# Mutating a minibinder against a dirigent protein

The target was a dirigent protein from Ceratopteris richardii.

Target sequence: MAFIVAVVLSGLSETAVSAGSKPRQFKGSRLHYYTQLDVRSPGISTAFLRPINTTLSRNFGAGTLFALNVTKEVASTSKLLGSVRGYTVETSYLGFPDSWLLEVAFVEYDDGKYNGTLQLQGLAQQSLTELAITGGSGSFRGAKGYLVVTQVVDSPLSFNNLITQFNNVQLCPLHNH

Starting binder sequence: SREKFKRKLKEYKRVADYAEEEVEGDYESEMGKYAKEYKRILKEFEEALEKGESDEKLESLIREMLRVMTKFHENMPND

Predicted structure:
């Protein structure tokens, strides 16, 4: 049964552009958080593109979607601050040892004081990844800089199928004259 | 296999370089002390791997390096 939600327009004065609280602009240069990759969970990391030609290249063109919880502390049960969502695509034609993965993602971040997004792009590697911050929204509008991701919990060593990463955000000063 | 540990050694050397860059020569800070500890354990891991020490020994050193990196990050300046 199709349900059509009728829009009642009787309260235009009640909807008059009251946007709620506008996000406070983040003016700092550093932001730290953890990301939690549970390798068992559906939708955390999922192949969505097949390699183009495995006879000529190992994984060229293979693509993976991901969604990771963002937490305040290293423990996966600590305060949830948001998510990192995006994809990687293998763009190194020969594959190993040239482990070049194009990563495109965004971070949704809300710690109660600052809320918004950071847009990320760059080369994803295994134990240390640096990504460009190409923009932001909300509290991070106009953001530029880089993000360094380092592994601090390894699933095979932890017996939890969990990989935890530290995210060190470094922002350029805002330029608004 | 030993190949996995050789790959981890290469990766952990990159992490050590990153930690050194973040410290910027301030080894008197708590962050700086953990960066030095990480590098010391990394050298121990490399030597253990060269000597053919057990997988259990190598994994124990990796766990120590990861624990130290957690402490390093907890002591980074934050805005």
């Amino acid at each position: 049964m199709a349900f059509i939600v009728a829009v009642v327009l009787s309260g235009l004065s009640e909807t008059a552009v009251s946007a709620g609280s506008k996000p406070r602009q983040f003016k700092g240069s550093r932001l730290h958080y953890y990301t939690q990759l549970d390798v068992r969970s559906p939708g955390i990391s999922t192949a969505f593109l097949r390699p183009i030609n495995t006879t000529l290249s190992r994984n060229f063109g293979a693509g993976t979607l991901f969604a990771l919880n963002v937490t305040k502390e290293v423990a996966s049960t600590s305060k949830l601050l948001g998510s990192v969502r995006g994809y990687t695509v293998e763009t190194s034609y020969l594959g190993f040892p040239d482990s070049w993965l194009l990563e495109v993602a965004f971070v949704e971040y809300d710690d109660g004081k600052y809320n918004g997004t950071l847009q990320l792009q760059g080369l994803a590697q295994q134990s240390l990844t640096e990504l460009a911050i190409t923009g932001g929204s909300g509290s991070f509008r106009g953001a530029k800089g880089y993000l360094v991701v380092t592994q601090v919990v390894d699933s095979p060593l932890s017996f939890n199928n969990l990989i935890t990463q530290f995210n060190n955000v470094q922002l350029c000063p805002l330029h608004n004259h | 296999s030993r190949e996995k540990f050789k790959r981890k050694l290469k990766e952990y050397k990159r992490v050590a370089d990153y930690a050194e860059e973040e410290v910027e020569g301030d080894y008197e800070s708590e962050m700086g002390k953990y960066a030095k500890e990480y590098k010391r354990i990394l050298k121990e891991f490399e030597e253990a791997l060269e000597k053919g020490e057990s997988d259990e020994k190598l994994e124990s050193l990796i766990r120590e390096m990861l624990r130290v990196m957690t402490k390093f990050h907890e002591n980074m300046p934050n805005d």

All structures and effects on binding described here were predicted by computation, not measured.

Variant 1. K8F and Y18M altered helix 1 of the starting binder, which served as the first template (the best design so far). Lys8 had formed a salt bridge with target Asp154, while Tyr18 lay against target Leu128, Val148 and Thr150 and hydrogen-bonded to Asn168. Computed binding fell sharply. The binder could not be placed reliably, and either mutation may have been responsible.

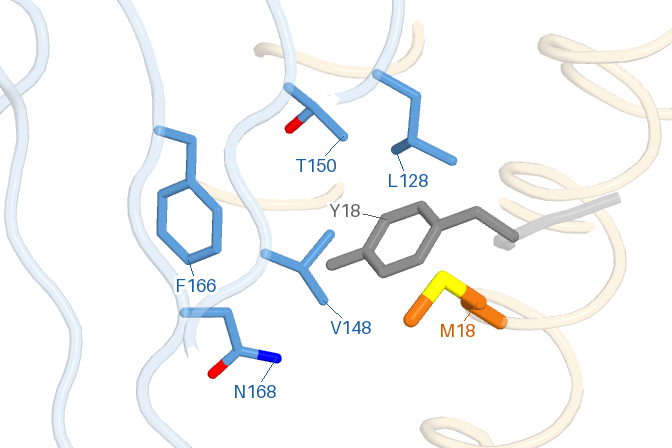
Y18M near target Leu128, Val148 and Thr150, with the old side chain gray, the new one orange and target residues blue. Only one of the repeated predictions is pictured each time, with dashes for its possible hydrogen bonds; the description keeps to bonds found in a majority of the models.

Variant 2. Y18W alone replaced the same tyrosine. The variant ranked higher and became the template. Trp18 gave up the hydrogen bond to Asn168 but kept the other contacts, and its larger ring probably covered this mostly nonpolar patch better. The binder's C-terminal tail also gained contacts with target Arg30, His32 and Asn168, while losing a hydrogen bond to Ser29.

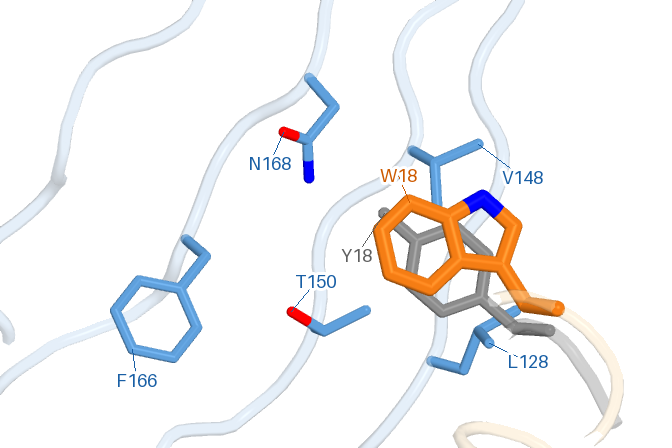
Y18W with target Leu128, Val148, Thr150 and Asn168.

Variant 3. E22F, L66Y and M69Q came together. In helix 1, Glu22 had made a salt bridge with target Arg30 and a hydrogen bond to Gln170. In helix 3, Leu66 had touched target Val152 and Val153, and Met69 had touched Phe166. The combination was predicted to be very damaging. No dependable complex emerged, though a phenylalanine could have made neither of Glu22's polar bonds.

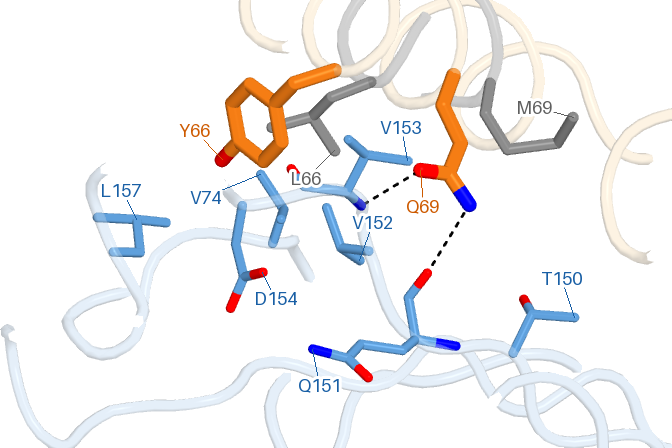
L66Y and M69Q near target Val74, Val152 and Val153.

Variant 4. K4V, K8Y and M69E replaced Lys4, which had no lasting target contact, Lys8, which now only grazed target Asp154 and Pro156, and Met69, beside Phe166. This variant ranked far lower. Its binding mode was uncertain, but a charge next to the nonpolar Phe166 ring was one possible cost.

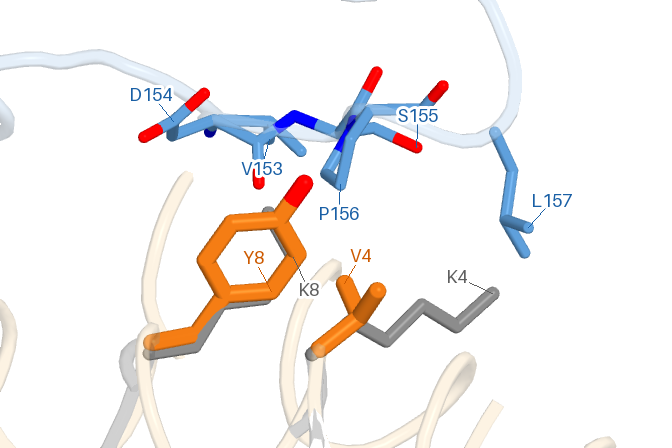
K8Y and K4V, overlaid on the template's pose, near target Asp154 and Pro156.

Variant 5. K4R was paired with D79Q at the binder's last residue. Asp79 had nestled against target Phe26, Gly28 and Arg30 and hydrogen-bonded to the backbone of Ser29 and Arg30. Much weaker binding was predicted, with no trustworthy placement. Since Lys4 had lacked steady contacts, the loss of the short, charged aspartate was the likelier cause.

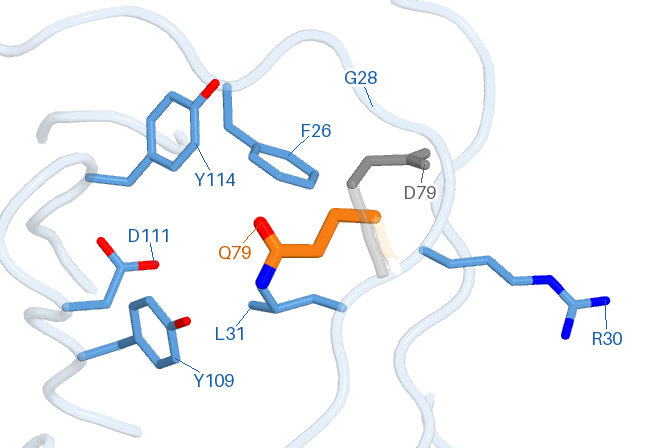
D79Q with target Phe26, Gly28 and Arg30.

Variant 6. E11Y and H73Y introduced two tyrosines. Glu11, in helix 1, had rested on target Ser127, while His73, in helix 3, had hydrogen-bonded to target His32 and Thr150 and touched Phe166. Computed binding went up, and both mutations entered the template. Tyr11 added a hydrogen bond to the Gln151 backbone. Tyr73 lost the His32 bond but kept Thr150 and Phe166 and reached Val152. The added contacts apparently outweighed the losses, which included binder Arg14's hold on Gln125 and Leu128.

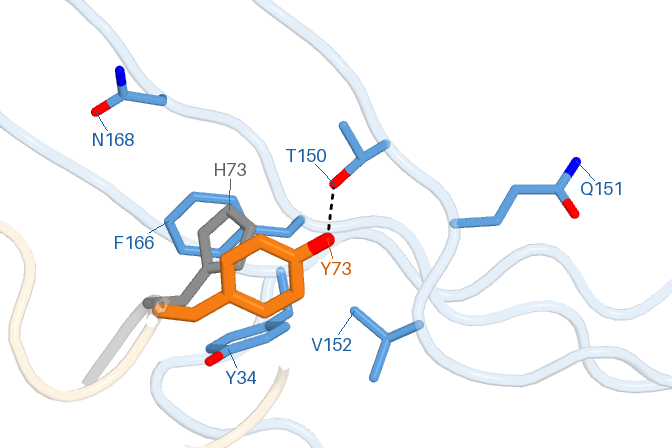
H73Y among target Thr150, Val152 and Phe166.

Variant 7. E59F changed a helix 3 residue that by now had no steady target contact, and P77D changed a tail proline lying against target Arg30. The pair was expected to hurt badly. Aspartate might have paired with the arginine, but no convincing complex formed in the model, perhaps because proline had helped to shape the tail.

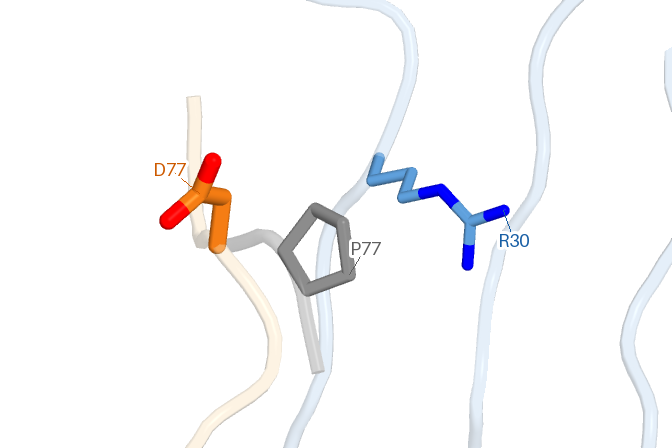
P77D beside target Arg30.

Variant 8. L66M and D79A replaced Leu66, then only brushing target Gln151, Val152 and Asp154, and Asp79, the tail's anchor on the Phe26 to Arg30 segment. The ranking dropped steeply, and the binder's position was unresolved. Removing the side-chain carboxylate seemed more disruptive than the conservative leucine swap, although the two were not separated.

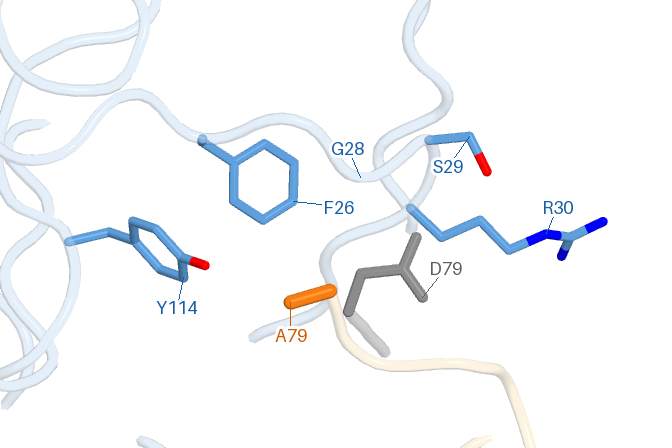
D79A with target Phe26, Gly28, Ser29 and Arg30.

Variant 9. R14T, E59Y and N78Y were combined. Arg14 had skimmed target Ser127 and Leu128, Glu59 had no regular partner, and Asn78 had lain against target His32, hydrogen-bonding to its backbone. The variant was predicted to bind far more weakly. Without a reliable structure, crowding of the tail by Tyr78 remained only a possibility.

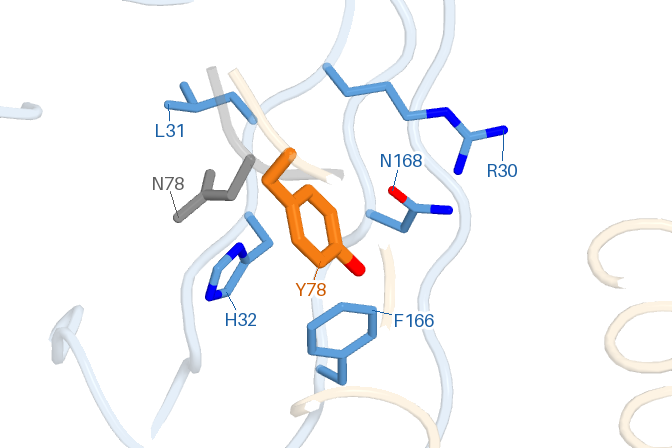
N78Y near target Arg30, Leu31 and His32.

Variant 10. Y11E reverted the tyrosine that contacted target Ser127 and Gln151, and A35L changed a helix 2 residue with no steady target contact. The mutations were predicted to be tolerated, ranking about level with the template, which was retained. Glu11 touched only Ser127, and Leu35 found no partner. Elsewhere, binder Thr70 met target Val74, and Glu22 lost its bond to Gln170. Unless these changes offset one another, Tyr11 had contributed little.

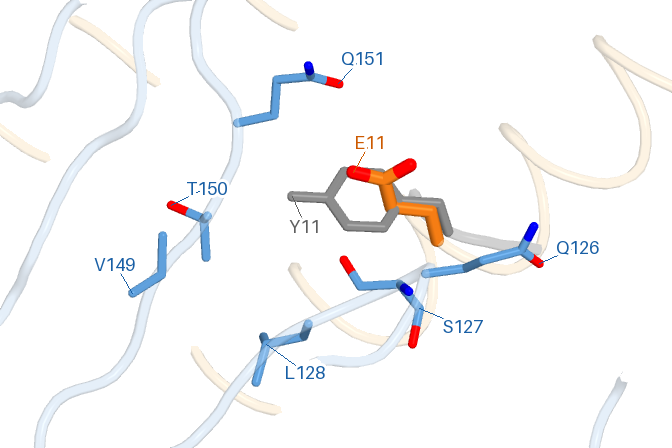
Y11E near target Ser127 and Gln151.

Variant 11. Y73F removed the hydroxyl from the tyrosine that hydrogen-bonded to target Thr150 and touched Val152 and Phe166, while D79T replaced the anchoring aspartate. Computed binding went down a long way, leaving the arrangement of the complex in doubt. The loss of either polar group could have accounted for it.

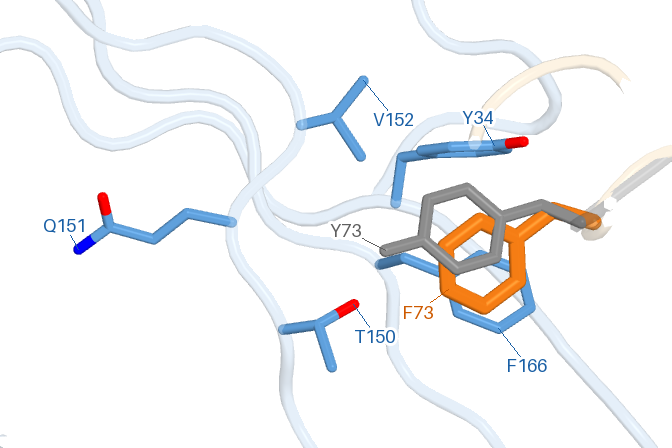
Y73F, overlaid on the template's pose, with target Thr150, Val152 and Phe166.

Variant 12. W18Y, E22T and Y73H altered three contact residues. Trp18 had spanned target Leu128, Val148, Thr150, Phe166 and Asn168, Glu22 had bonded to Arg30 and Gln170, and Tyr73 had engaged Thr150, Val152 and Phe166. The variant ranked far below the template. Tyr18 regained the Asn168 hydrogen bond but missed Leu128 and Phe166, Thr22 made no steady contact, and His73 lost Val152. The three smaller side chains probably left too much surface uncovered.

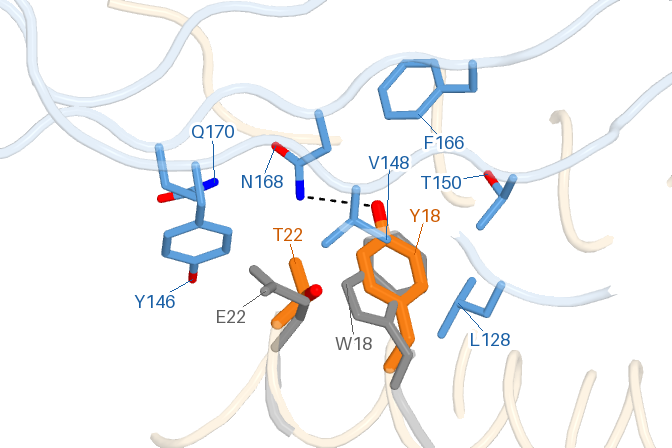
W18Y and E22T with target Leu128, Val148, Asn168 and Gln170.

Variant 13. E22Q neutralized the partner of target Arg30 and Gln170, while E59D and M65I changed helix 3 residues without lasting target contacts. Together they were predicted to be advantageous, and all three joined the template. Gln22 kept the Gln170 hydrogen bond without the salt bridge, Asp59 and Ile65 still had no steady partners, and binder Met76 lost Asn168. The contacts did not explain the gain, but the salt bridge appeared dispensable.

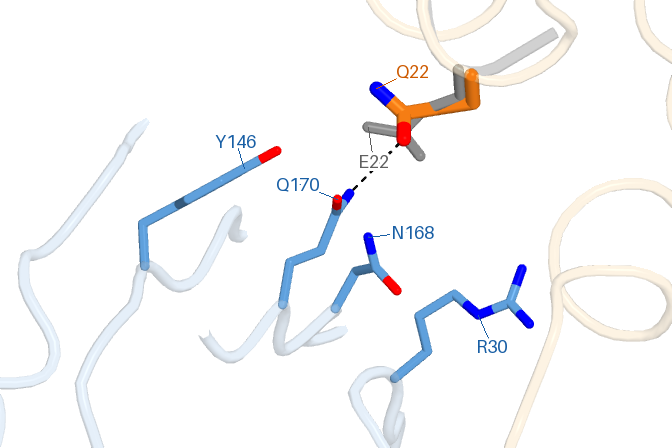
E22Q with target Arg30 and Gln170.

Variant 14. Y11Q and W18Y replaced the rings lying on target Ser127 and Gln151 and on the patch from Leu128 to Phe166, respectively. Weaker binding was predicted. Gln11 retained only Ser127, and Tyr18 bonded to Asn168 but lost Thr150 and Phe166. In keeping with variant 2, broad coverage at position 18 seemed worth more than that hydrogen bond.

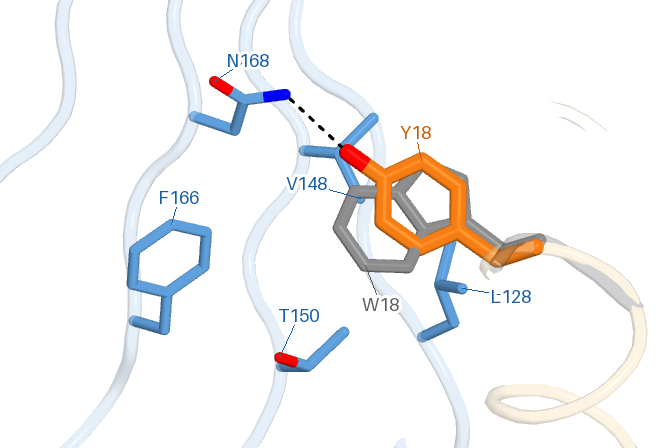
W18Y with target Leu128, Val148, Thr150, Phe166 and Asn168.

Variant 15. Y73Q alone replaced the tyrosine contacting target Thr150, Val152 and Phe166. It ranked lower. Gln73 preserved the Thr150 hydrogen bond and the Phe166 contact but, like histidine, missed Val152, and a new contact between binder Val15 and Thr150 did not compensate. Tyrosine's advantage probably lay in combining a hydrogen bond with the reach of its ring.

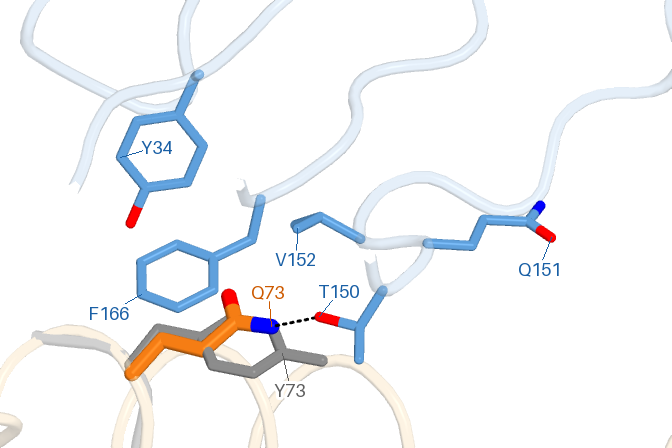
Y73Q with target Thr150, Val152 and Phe166.

Variant 16. K8E reversed the charge of a lysine that no longer had a steady target contact, and Y73L replaced the tyrosine at Thr150, Val152 and Phe166. Computed binding plunged, and no credible binding mode remained. Leucine offered neither a ring nor a hydrogen-bonding side chain, although repulsion between Glu8 and target Asp154 may also have contributed.

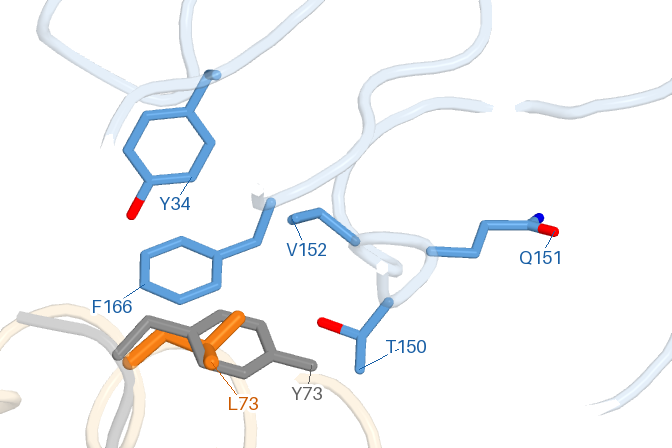
Y73L near target Thr150, Val152 and Phe166.

Variant 17. D79P alone replaced the aspartate held against target Phe26, Gly28, Ser29 and Arg30. The mutation was predicted to be severely damaging, and the binder could not be positioned with any certainty. Proline lacks both the side-chain carboxylate and a backbone NH. Because glutamine, alanine and threonine had also appeared only in far lower-ranked variants, the aspartate side chain itself probably mattered.

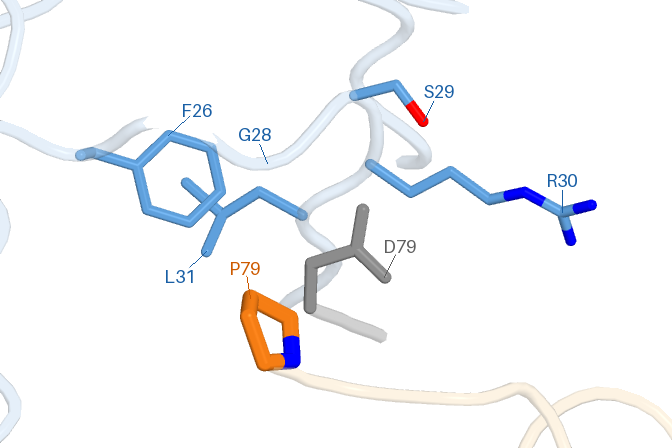
D79P with target Phe26, Gly28, Ser29 and Arg30.

The best design overall was variant 13, carrying E11Y, Y18W, E22Q, E59D, M65I and H73Y. It ranked far above the starting binder, and its interface was predicted with confidence.

Final binder sequence: SREKFKRKLKYYKRVADWAEEQVEGDYESEMGKYAKEYKRILKEFEEALEKGESDEKLDSLIREILRVMTKFYENMPND

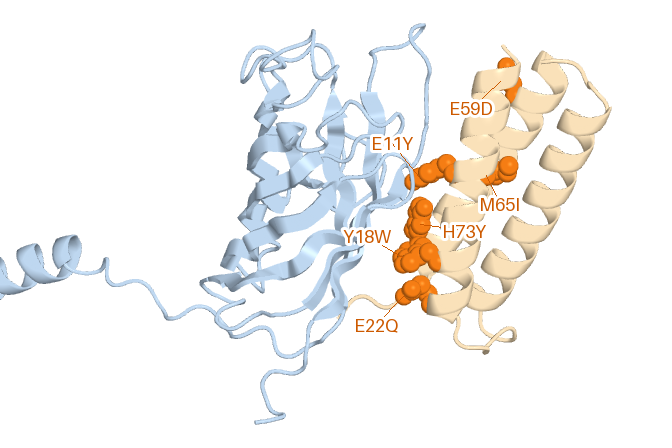
The final complex, with the target pale blue, the binder pale orange and side chains that differ from the start as orange spheres.

The predictions favored a binder that covered the target's strands with two large aromatic side chains and anchored its tail alongside. Position 18 was best served by tryptophan, spanning target Leu128, Val148, Thr150, Phe166 and Asn168. Position 73 favored tyrosine, which hydrogen-bonded to Thr150 while contacting Val152 and Phe166. The tail from Met76 to Asn78 lay along target Arg30, His32 and Phe166, and ended best in Asp79, bonded to the backbone of Ser29 and Arg30. At position 22, glutamine reaching target Gln170 sufficed, while position 11 appeared more permissive. The predictions argued most clearly against shrinking either central aromatic residue or replacing Asp79. Mutations of Lys8, Leu66, Met69, Pro77 and Asn78 also warranted caution, though they were seen only in combinations.